# Side-chain replacements in a minibinder against prefoldin subunit 2

The target was prefoldin subunit 2 from Araneidae.

Target sequence: MSSDNRNYSRQEVKKKFELLRQTQRQLYAEMANAEVQLSDYREVLWALKNSDPAAKCFYSQPGVLVQRTVEEIFPIVVLDKEKLENEIEKLRLRIEEKSREVEQFRATFNIQFLSEEQSQAI

Starting binder sequence: MPLNVLLLPPDFDEEIAELFREFIERMDDEEAIHEFFRLFRRAQRRYGFDPEEVAEAMESGDIREFIRRLERRLQ

A model of the two together, with the target as the first chain:
């Protein structure tokens, strides 16, 4: 790090670090939500596999609700699951990048985290 | 990308399926449709549904209260 780091106040450093951590927490929350959605896809695919191919399903598209059979909807759900898996991979990369940024900032300014136990005891 | 697929119970006839479709089409929020489908799937798997109770709720417009009752059962 350059000598310019010594011109930052401790309060400015703390604020910048907390903003980075806030972004990191938001990305983890997005990932958790995506993983819940992936669990829904797995559950639905299991149900479709174990159902009569002629059984009725509703499938919602933007502005349209359609009735399809299991055999018609199954490949659609598989493709949509693959799209979600790709989104999860993009989120993983964003989380990795933000985590490196947080670590670099912490190491540069010798910032210490509160232990998770101390935070939860409140 | 919310999952917006609902497998209909096999004892739902075409009349009940049509009422269900009309109710869902009146919803104009993809997130609300997703949440409704998710709650309905979980409740169906755990408790099952009486087709006539569902039809009555759809016709009366009380389906949201029906879903809220299901949601409370799932907690």
């Amino acid at each position: 790090m350059s000598s310019d780091n010594r011109n930052y106040s401790r309060q400015e450093v703390k604020k910048k670090f907390e903003l980075l951590r806030q972004t990191q927490r938001q990305l983890y929350a997005e990932m958790a939500n995506a993983e819940v959605q992936l669990s829904d896809y797995r559950e639905v695919l299991w149900a479709l596999k174990n159902s009569d191919p002629a059984a009725k399903c509703f499938y919602s598209q933007p502005g349209v609700l359609v009735q399809r059979t299991v055999e018609e909807i199954f490949p659609i759900v598989v493709l949509d699951k693959e799209k979600l898996e790709n989104e999860i991979e993009k989120l993983r990369l964003r989380i990795e990048e933000k985590s490196r940024e947080v670590e670099q900032f912490r190491a540069t300014f010798n910032i210490q985290f509160l232990s998770e136990e101390q935070s939860q005891a409140i | 990308m919310p999952l917006n697929v609902l497998l209909l119970p096999p004892d739902f006839d075409e009349e009940i399926a049509e009422l269900f479709r009309e109710f869902i089409e009146r919803m104009d929020d993809e997130e609300a449709i997703h949440e409704f489908f998710r709650l309905f799937r979980r409740a169906q798997r755990r408790y099952g549904f009486d087709p006539e109770e569902v039809a009555e709720a759809m016709e009366s417009g009380d389906i949201r209260e029906f879903i809220r009752r299901l949601e409370r059962r799932l907690q």

All structures and effects on binding described here were predicted by computer, and none was measured.

## P2K, L8Q and I24F

The first design combined P2K, L8Q and I24F. The binder's P2 grazed target Q37 and Y41, loop residue L8 lay against target K56 and F58, and I24, in the first helix, touched target F58 and L65.

Predicted affinity was essentially unchanged, so the starting design remained the running best. K2 stayed peripheral. Q8 kept the backbone hydrogen bond to target K56 and added a hydrogen bond to Q67, while F24 touched L65 but not F58. Gains and losses may have cancelled.

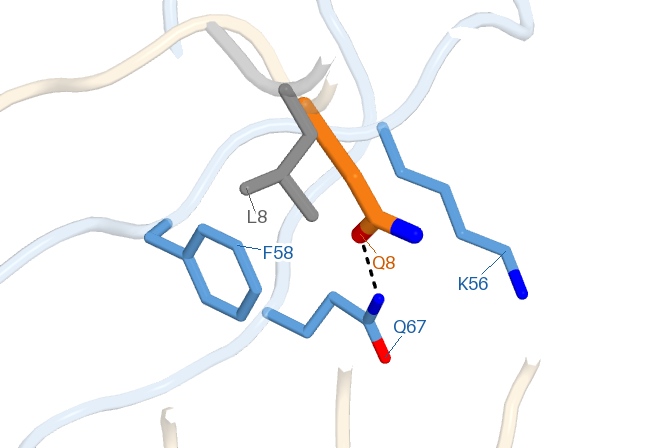
L8Q beside target K56, F58 and Q67, with the old side chain gray, the new one orange and target residues blue. Dashes in these pictures mark polar contacts in a single prediction; the discussion ignores those that don't recur across predictions.

## E30K

E30, in the binder's second helix, brushed the target from S60 to G63 before its replacement by lysine.

The design performed much like the running best in silico and was set aside. K30 found no lasting partner, suggesting that charge mattered little at this edge.

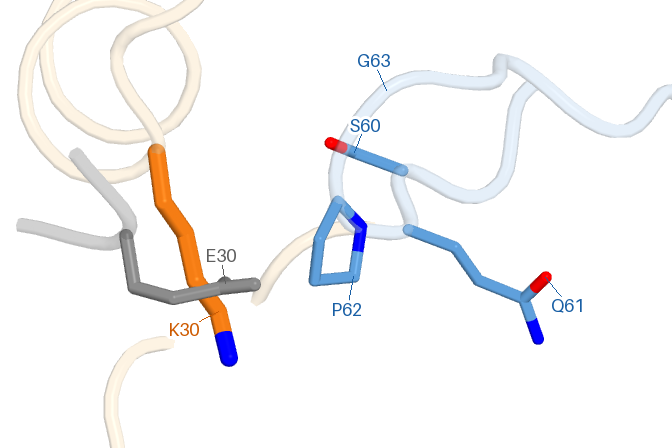
E30K near target S60, Q61, P62 and G63.

## L6I and F20L

Both replacements bordered target F58. The binder's strand residue L6 formed a backbone hydrogen bond with it, and F20 leaned on it from the first helix.

Predicted affinity was much higher, and this design became the running best. I6 kept the backbone bond and now also pressed against F58, while L20 preserved its contact. Isoleucine's β-branching suits a strand, and the smaller leucine may have eased the fit around the ring, but neither replacement was tested alone.

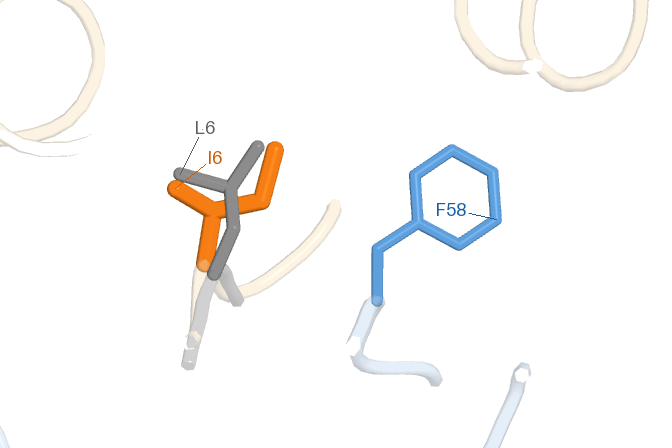
L6I beside target F58.

## L3V

L3, in the binder's N-terminal loop, rested against target D40, Y41, V44 and V77 and was shortened to valine.

This design outperformed the running best in silico and took its place. V3 gave up V77 but kept the other partners. Binder V5 now reached target C57, and binder E30 hydrogen-bonded to the backbone of target G63. The smaller side chain may have let the binder settle more closely.

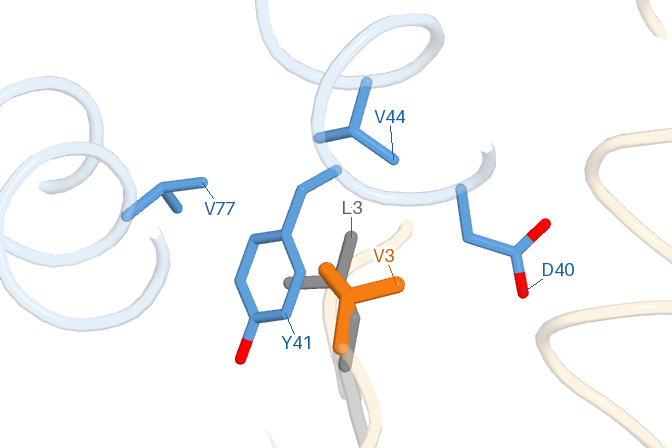
L3V among target D40, Y41, V44 and V77.

## P2R and R68E

The binder's P2 only skimmed target Q37 and Y41, and R68, in the fourth helix, had no regular partner on the target.

With P2R and R68E, predicted affinity stayed about level, and neither was kept. R2 remained marginal and E68 stayed clear of the target. Binder R41 took over the salt bridge to target E43 from binder R45, an exchange of apparently little consequence.

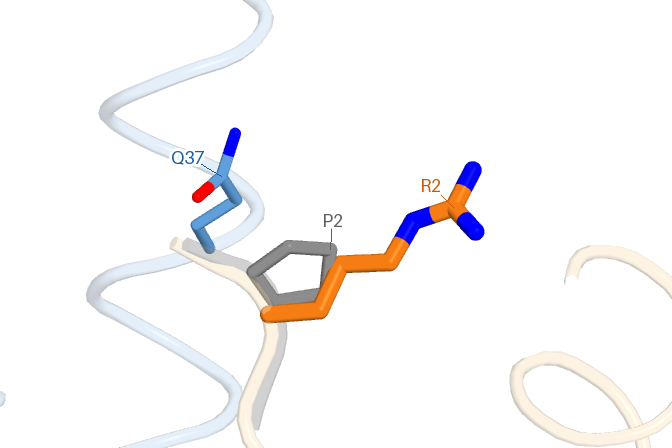
P2R near target Q37.

## R21V

Valine replaced R21, which extended from the binder's first helix across target F58 and L65 and hydrogen-bonded to Q67.

The design underperformed heavily in silico, so arginine stayed. V21 retained the nonpolar contacts but could not bond to Q67, and the link from binder E30 to target G63 also disappeared. Arginine probably suited this site because its long stem covered hydrophobic surface while its tip reached a polar partner. Valine is also a poorer helix former.

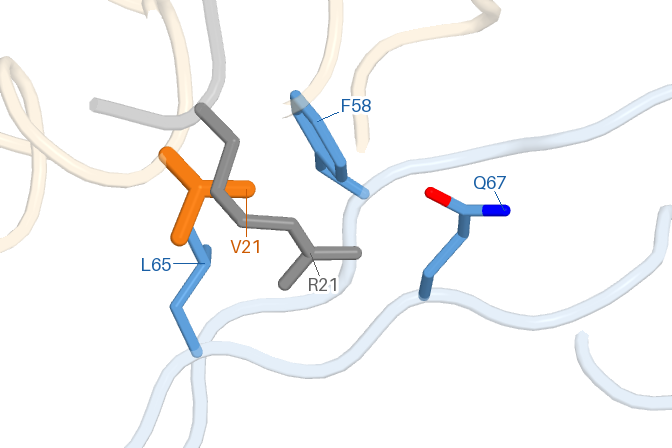
R21V with target F58, L65 and Q67.

## P2R, A17I and H34Y

These replacements fell on loosely engaged binder positions. P2 lightly touched target Q37 and Y41, A17 in the first helix scarcely reached target F58, and H34 in the second had no consistent contact.

Predicted affinity was higher, and all three entered the running best. R2 lay against Q37, I17 reached F58, and Y34 hydrogen-bonded to target D40, against which binder R38 now also rested. Larger side chains plausibly closed gaps. P2R had brought no gain alongside R68E, but the individual contributions here remained unresolved.

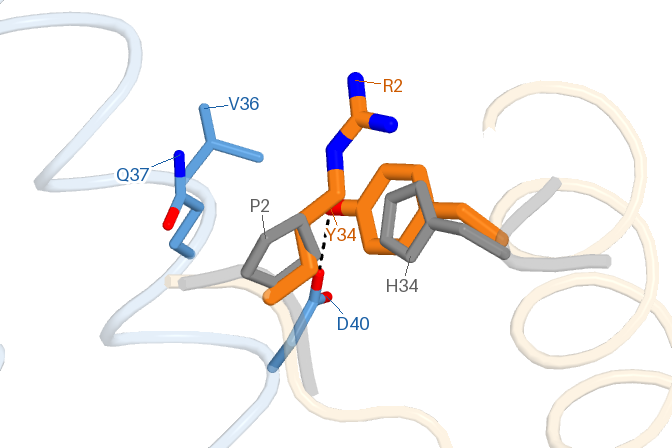
P2R and H34Y near target V36, Q37 and D40.

## L8I and R38K

The binder's L8 was backbone-bonded to target K56 and touched K56, C57 and F58. R38, in the second helix, formed a salt bridge with target D40.

Together, L8I and R38K made little difference to predicted affinity and were not adopted. I8 preserved leucine's contacts and extended to target Q67, whereas K38 only grazed D40. Either the salt bridge was dispensable or the other replacement offset its loss.

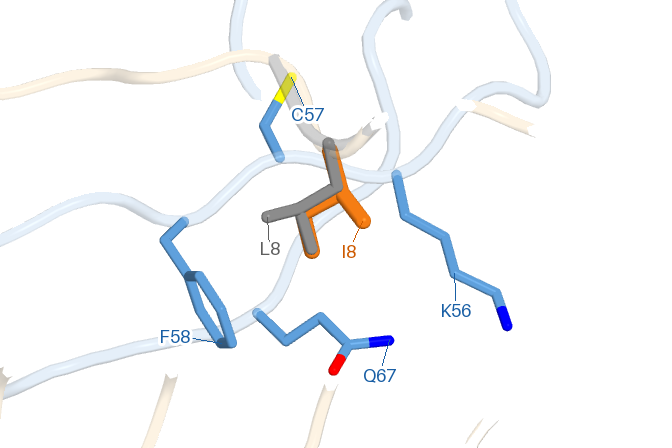
L8I beside target K56, C57, F58 and Q67.

## N4E, R38W and R41E

The binder's N4 paired through its backbone with target S60. On the second helix, R38 was salt-bridged to target D40 and R41 lay against target V44.

Predicted affinity was far lower, leaving the running best intact. E4 kept the pairing and added a hydrogen bond to S60, but W38 hardly touched D40, and E41 merely brushed target A47. Removing arginines and adding negative charge near the target's acidic D40 and E43 was a likely cause, though no single replacement could be blamed.

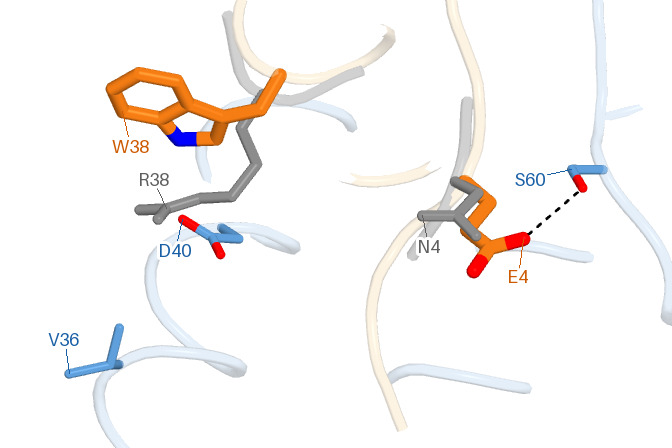
N4E and R38W with target V36, D40 and S60.

## L8V and I24R

The binder's L8 lay along target K56, C57 and F58, and I24 covered target F58 and L65.

The design carrying L8V and I24R underperformed by a wide margin in silico and was dropped. V8 kept leucine's partners. R24 left F58, hydrogen-bonded to target S60 and the Q61 backbone, and touched P62, G63 and L65. Meanwhile binder R21 lost F58 and binder E25 lost L65. The new polar bonds may not have repaid the disturbance of this hydrophobic patch, although the shorter V8 could also have contributed.

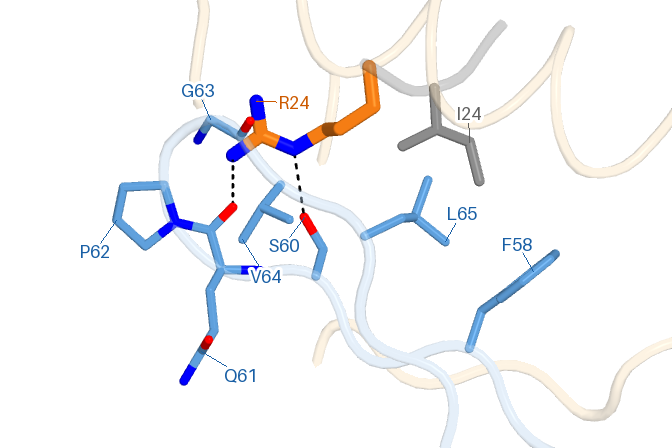
I24R with target F58, S60, Q61, P62, G63 and L65.

## L7V and L8I

L7, at the end of the binder's strand, touched target S51, and its neighbor L8 lay against target K56, C57 and F58.

The pair outperformed the running best in silico and was carried forward. V7 touched target A47 and V70 as well as S51, while I8 retained the contacts and backbone bond of leucine. Binder R41 also gained a salt bridge to target E43. Compact, β-branched residues may have seated the strand better. L8I had given no gain alongside R38K, which hinted at a role for V7 without isolating it.

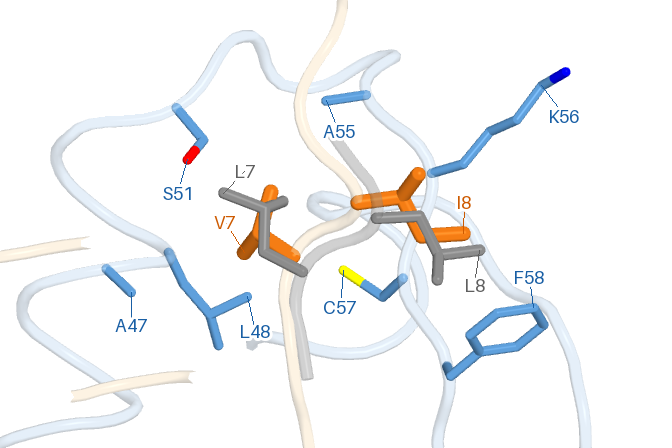
L7V and L8I with target A47, S51, K56, C57 and F58.

## V5Q and I24L

The binder's strand residue V5 nestled among target V44, Y59 and I73, while I24 touched target L65.

With V5Q and I24L, predicted affinity was much lower, and the design was discarded. The complex could not be modelled reliably, so no new contacts could be assigned. Placing a polar amide in a hydrophobic pocket seemed more disruptive than exchanging isoleucine for leucine, but that remained an inference.

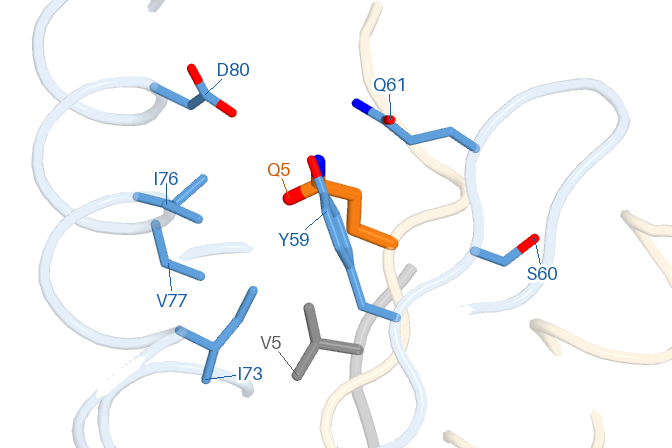
V5Q overlaid on the earlier design's pose, near target Y59, I73 and V77.

## I33K

Lysine replaced I33, a residue of the binder's second helix that just reached target S60.

The design was on a par with the running best in silico and was not retained. K33 only skirted S60 and target G63, and was probably too peripheral for its charge to matter.

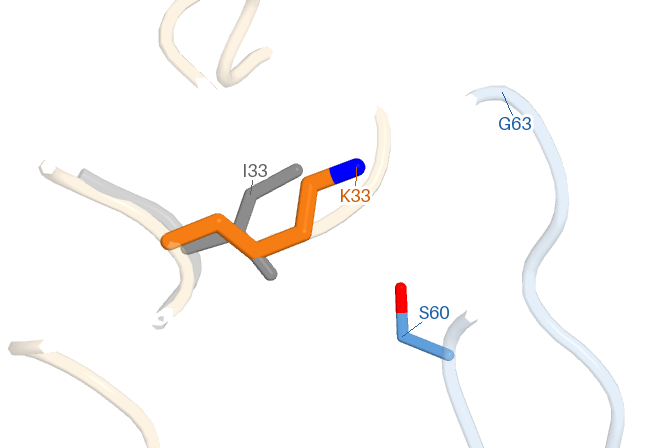
I33K near target S60 and G63.

## N4H, Y34R and R42N

The binder's N4 was paired with target S60. In the second helix, Y34 lay against target D40 and hydrogen-bonded to it, and R42 formed a salt bridge with target E43.

Predicted affinity was substantially lower, and the replacements were rejected. H4 preserved the pairing and R34 made a salt bridge to D40, but N42 lost hold of the target. Binder M1 also lost target Q37 and K83, and binder V3 lost D40. The new salt bridge apparently did not make up for the losses at E43 and the N-terminus.

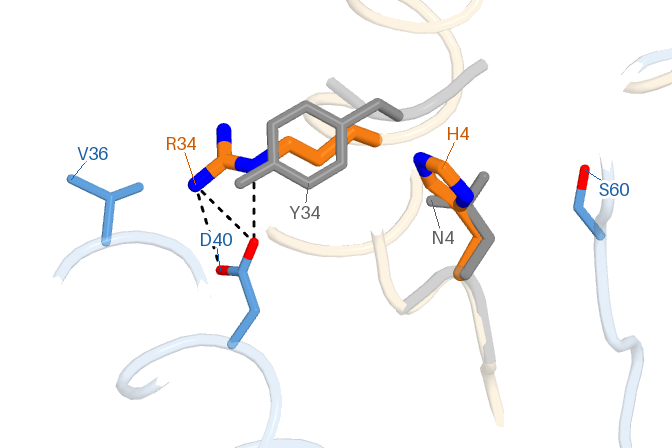
N4H and Y34R with target V36, D40 and S60.

## F37I and R41M

Both positions lay in the binder's second helix. F37 rested on target F58 and S60, while R41 touched target V44 and formed salt bridges with D40 and E43.

This design underperformed markedly in silico and went no further. I37 made no stable contact, and M41 lost the salt bridges and only brushed V44. Binder I6 also lost its side-chain contact with F58. Isoleucine probably lacked the ring's reach, and methionine could not supply the charge, but their separate costs were unknown.

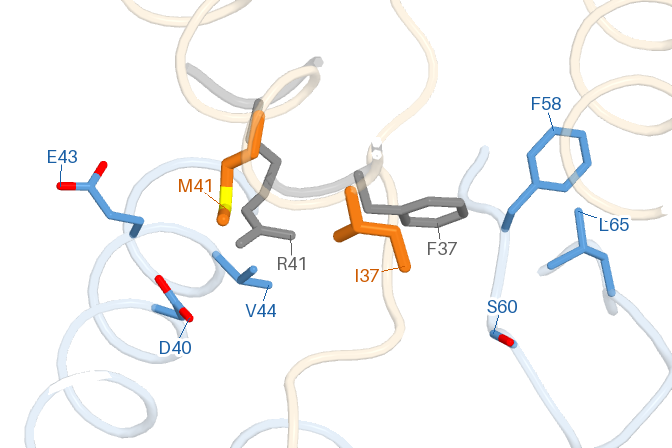
F37I and R41M with target D40, E43, V44, F58 and S60.

## M1L

Leucine replaced the binder's M1, which made backbone hydrogen bonds with target Q37 and Y41 and lay against D80 and K83.

Predicted affinity held steady, and methionine was kept. L1 preserved the hydrogen bonds but lost D80 and K83, suggesting that those side-chain contacts contributed little.

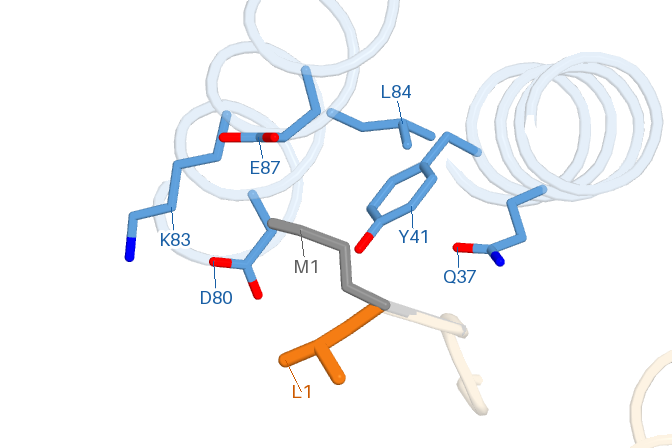
M1L near target Q37, Y41, D80 and K83.

## I8P

Proline replaced the binder's I8, which was backbone-bonded to target K56 and touched K56, C57 and F58.

Predicted affinity was lower, so isoleucine remained. P8 touched only F58, and the salt bridge from binder E14 to K56 vanished too. Proline has no amide hydrogen and restricts the backbone, which probably explains why it lost the bond that leucine, glutamine, valine and isoleucine had all maintained.

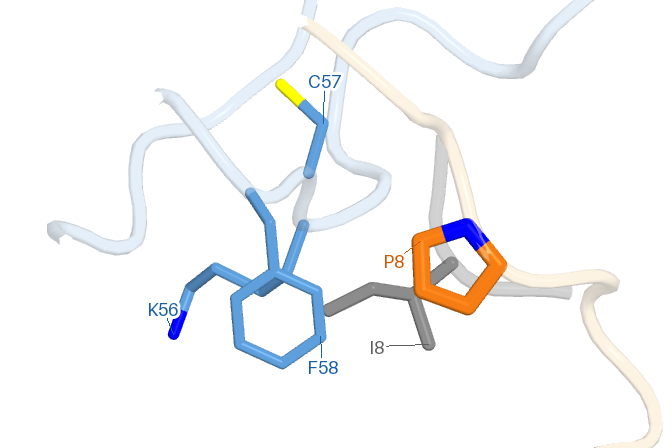
I8P beside target K56, C57 and F58.

## M1R

The binder's M1, with its backbone bonds to target Q37 and Y41 and its contacts with D80 and K83, was replaced by arginine.

The design roughly matched the running best in silico and was not adopted. R1 kept the hydrogen bonds but formed no salt bridge with the nearby D80. As with leucine, the backbone seemed to matter more than the side chain.

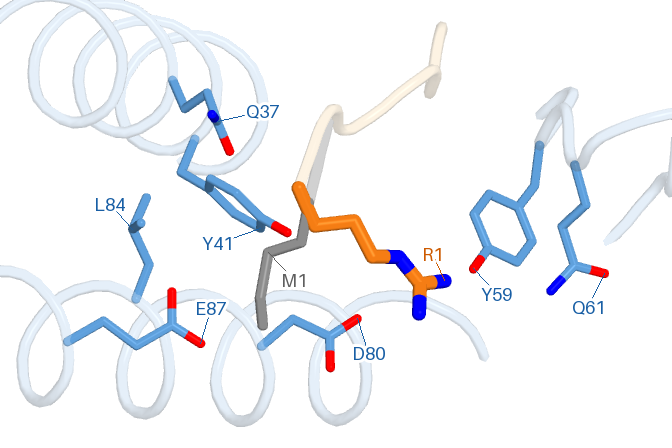
M1R near target Q37, Y41, D80 and E87.

## The final design

The best design overall carried P2R, L3V, L6I, L7V, L8I, A17I, F20L and H34Y. Its predicted affinity was far higher than that of the starting design, and its interface was modelled with confidence.

Final binder sequence: MRVNVIVIPPDFDEEIIELLREFIERMDDEEAIYEFFRLFRRAQRRYGFDPEEVAEAMESGDIREFIRRLERRLQ

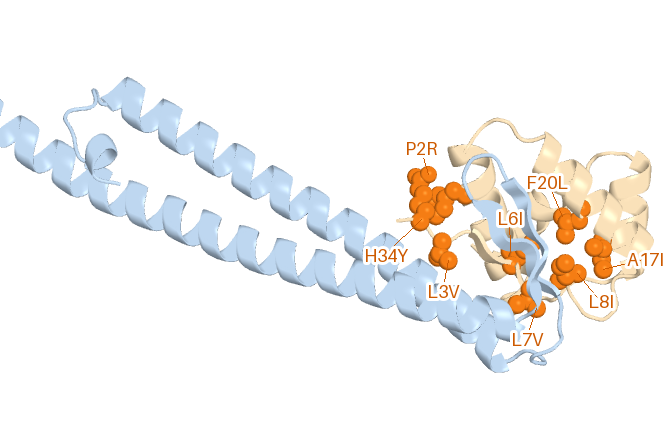
The final complex, with the target pale blue, the binder pale orange and side chains that differ from the start shown as orange spheres.

## What the target wants from a binder

The predictions favored a strand paired with the target's own, through backbone bonds from binder positions 4, 6 and 8 to target S60, F58 and K56. Compact, β-branched hydrophobic residues suited binder positions 3 and 5 through 8, with V5 facing target V44, Y59 and I73.

Around target F58 and L65, the favored designs supplied nonpolar cover from binder I17, L20, I24 and F37, with R21 reaching on to target Q67. Opposite target D40 and E43, they kept binder Y34 and arginines at 38, 41 and 42, although a design with lysine at 38 was tolerated. Binder positions 1, 2, 30, 33 and 68 appeared permissive.

The clearest things to avoid, according to the predictions, were valine at binder position 21 and proline at 8. Combined replacements also argued, less directly, against glutamine at 5, arginine at 24, loss of the ring at 37 and loss of positive charge at 41 or 42.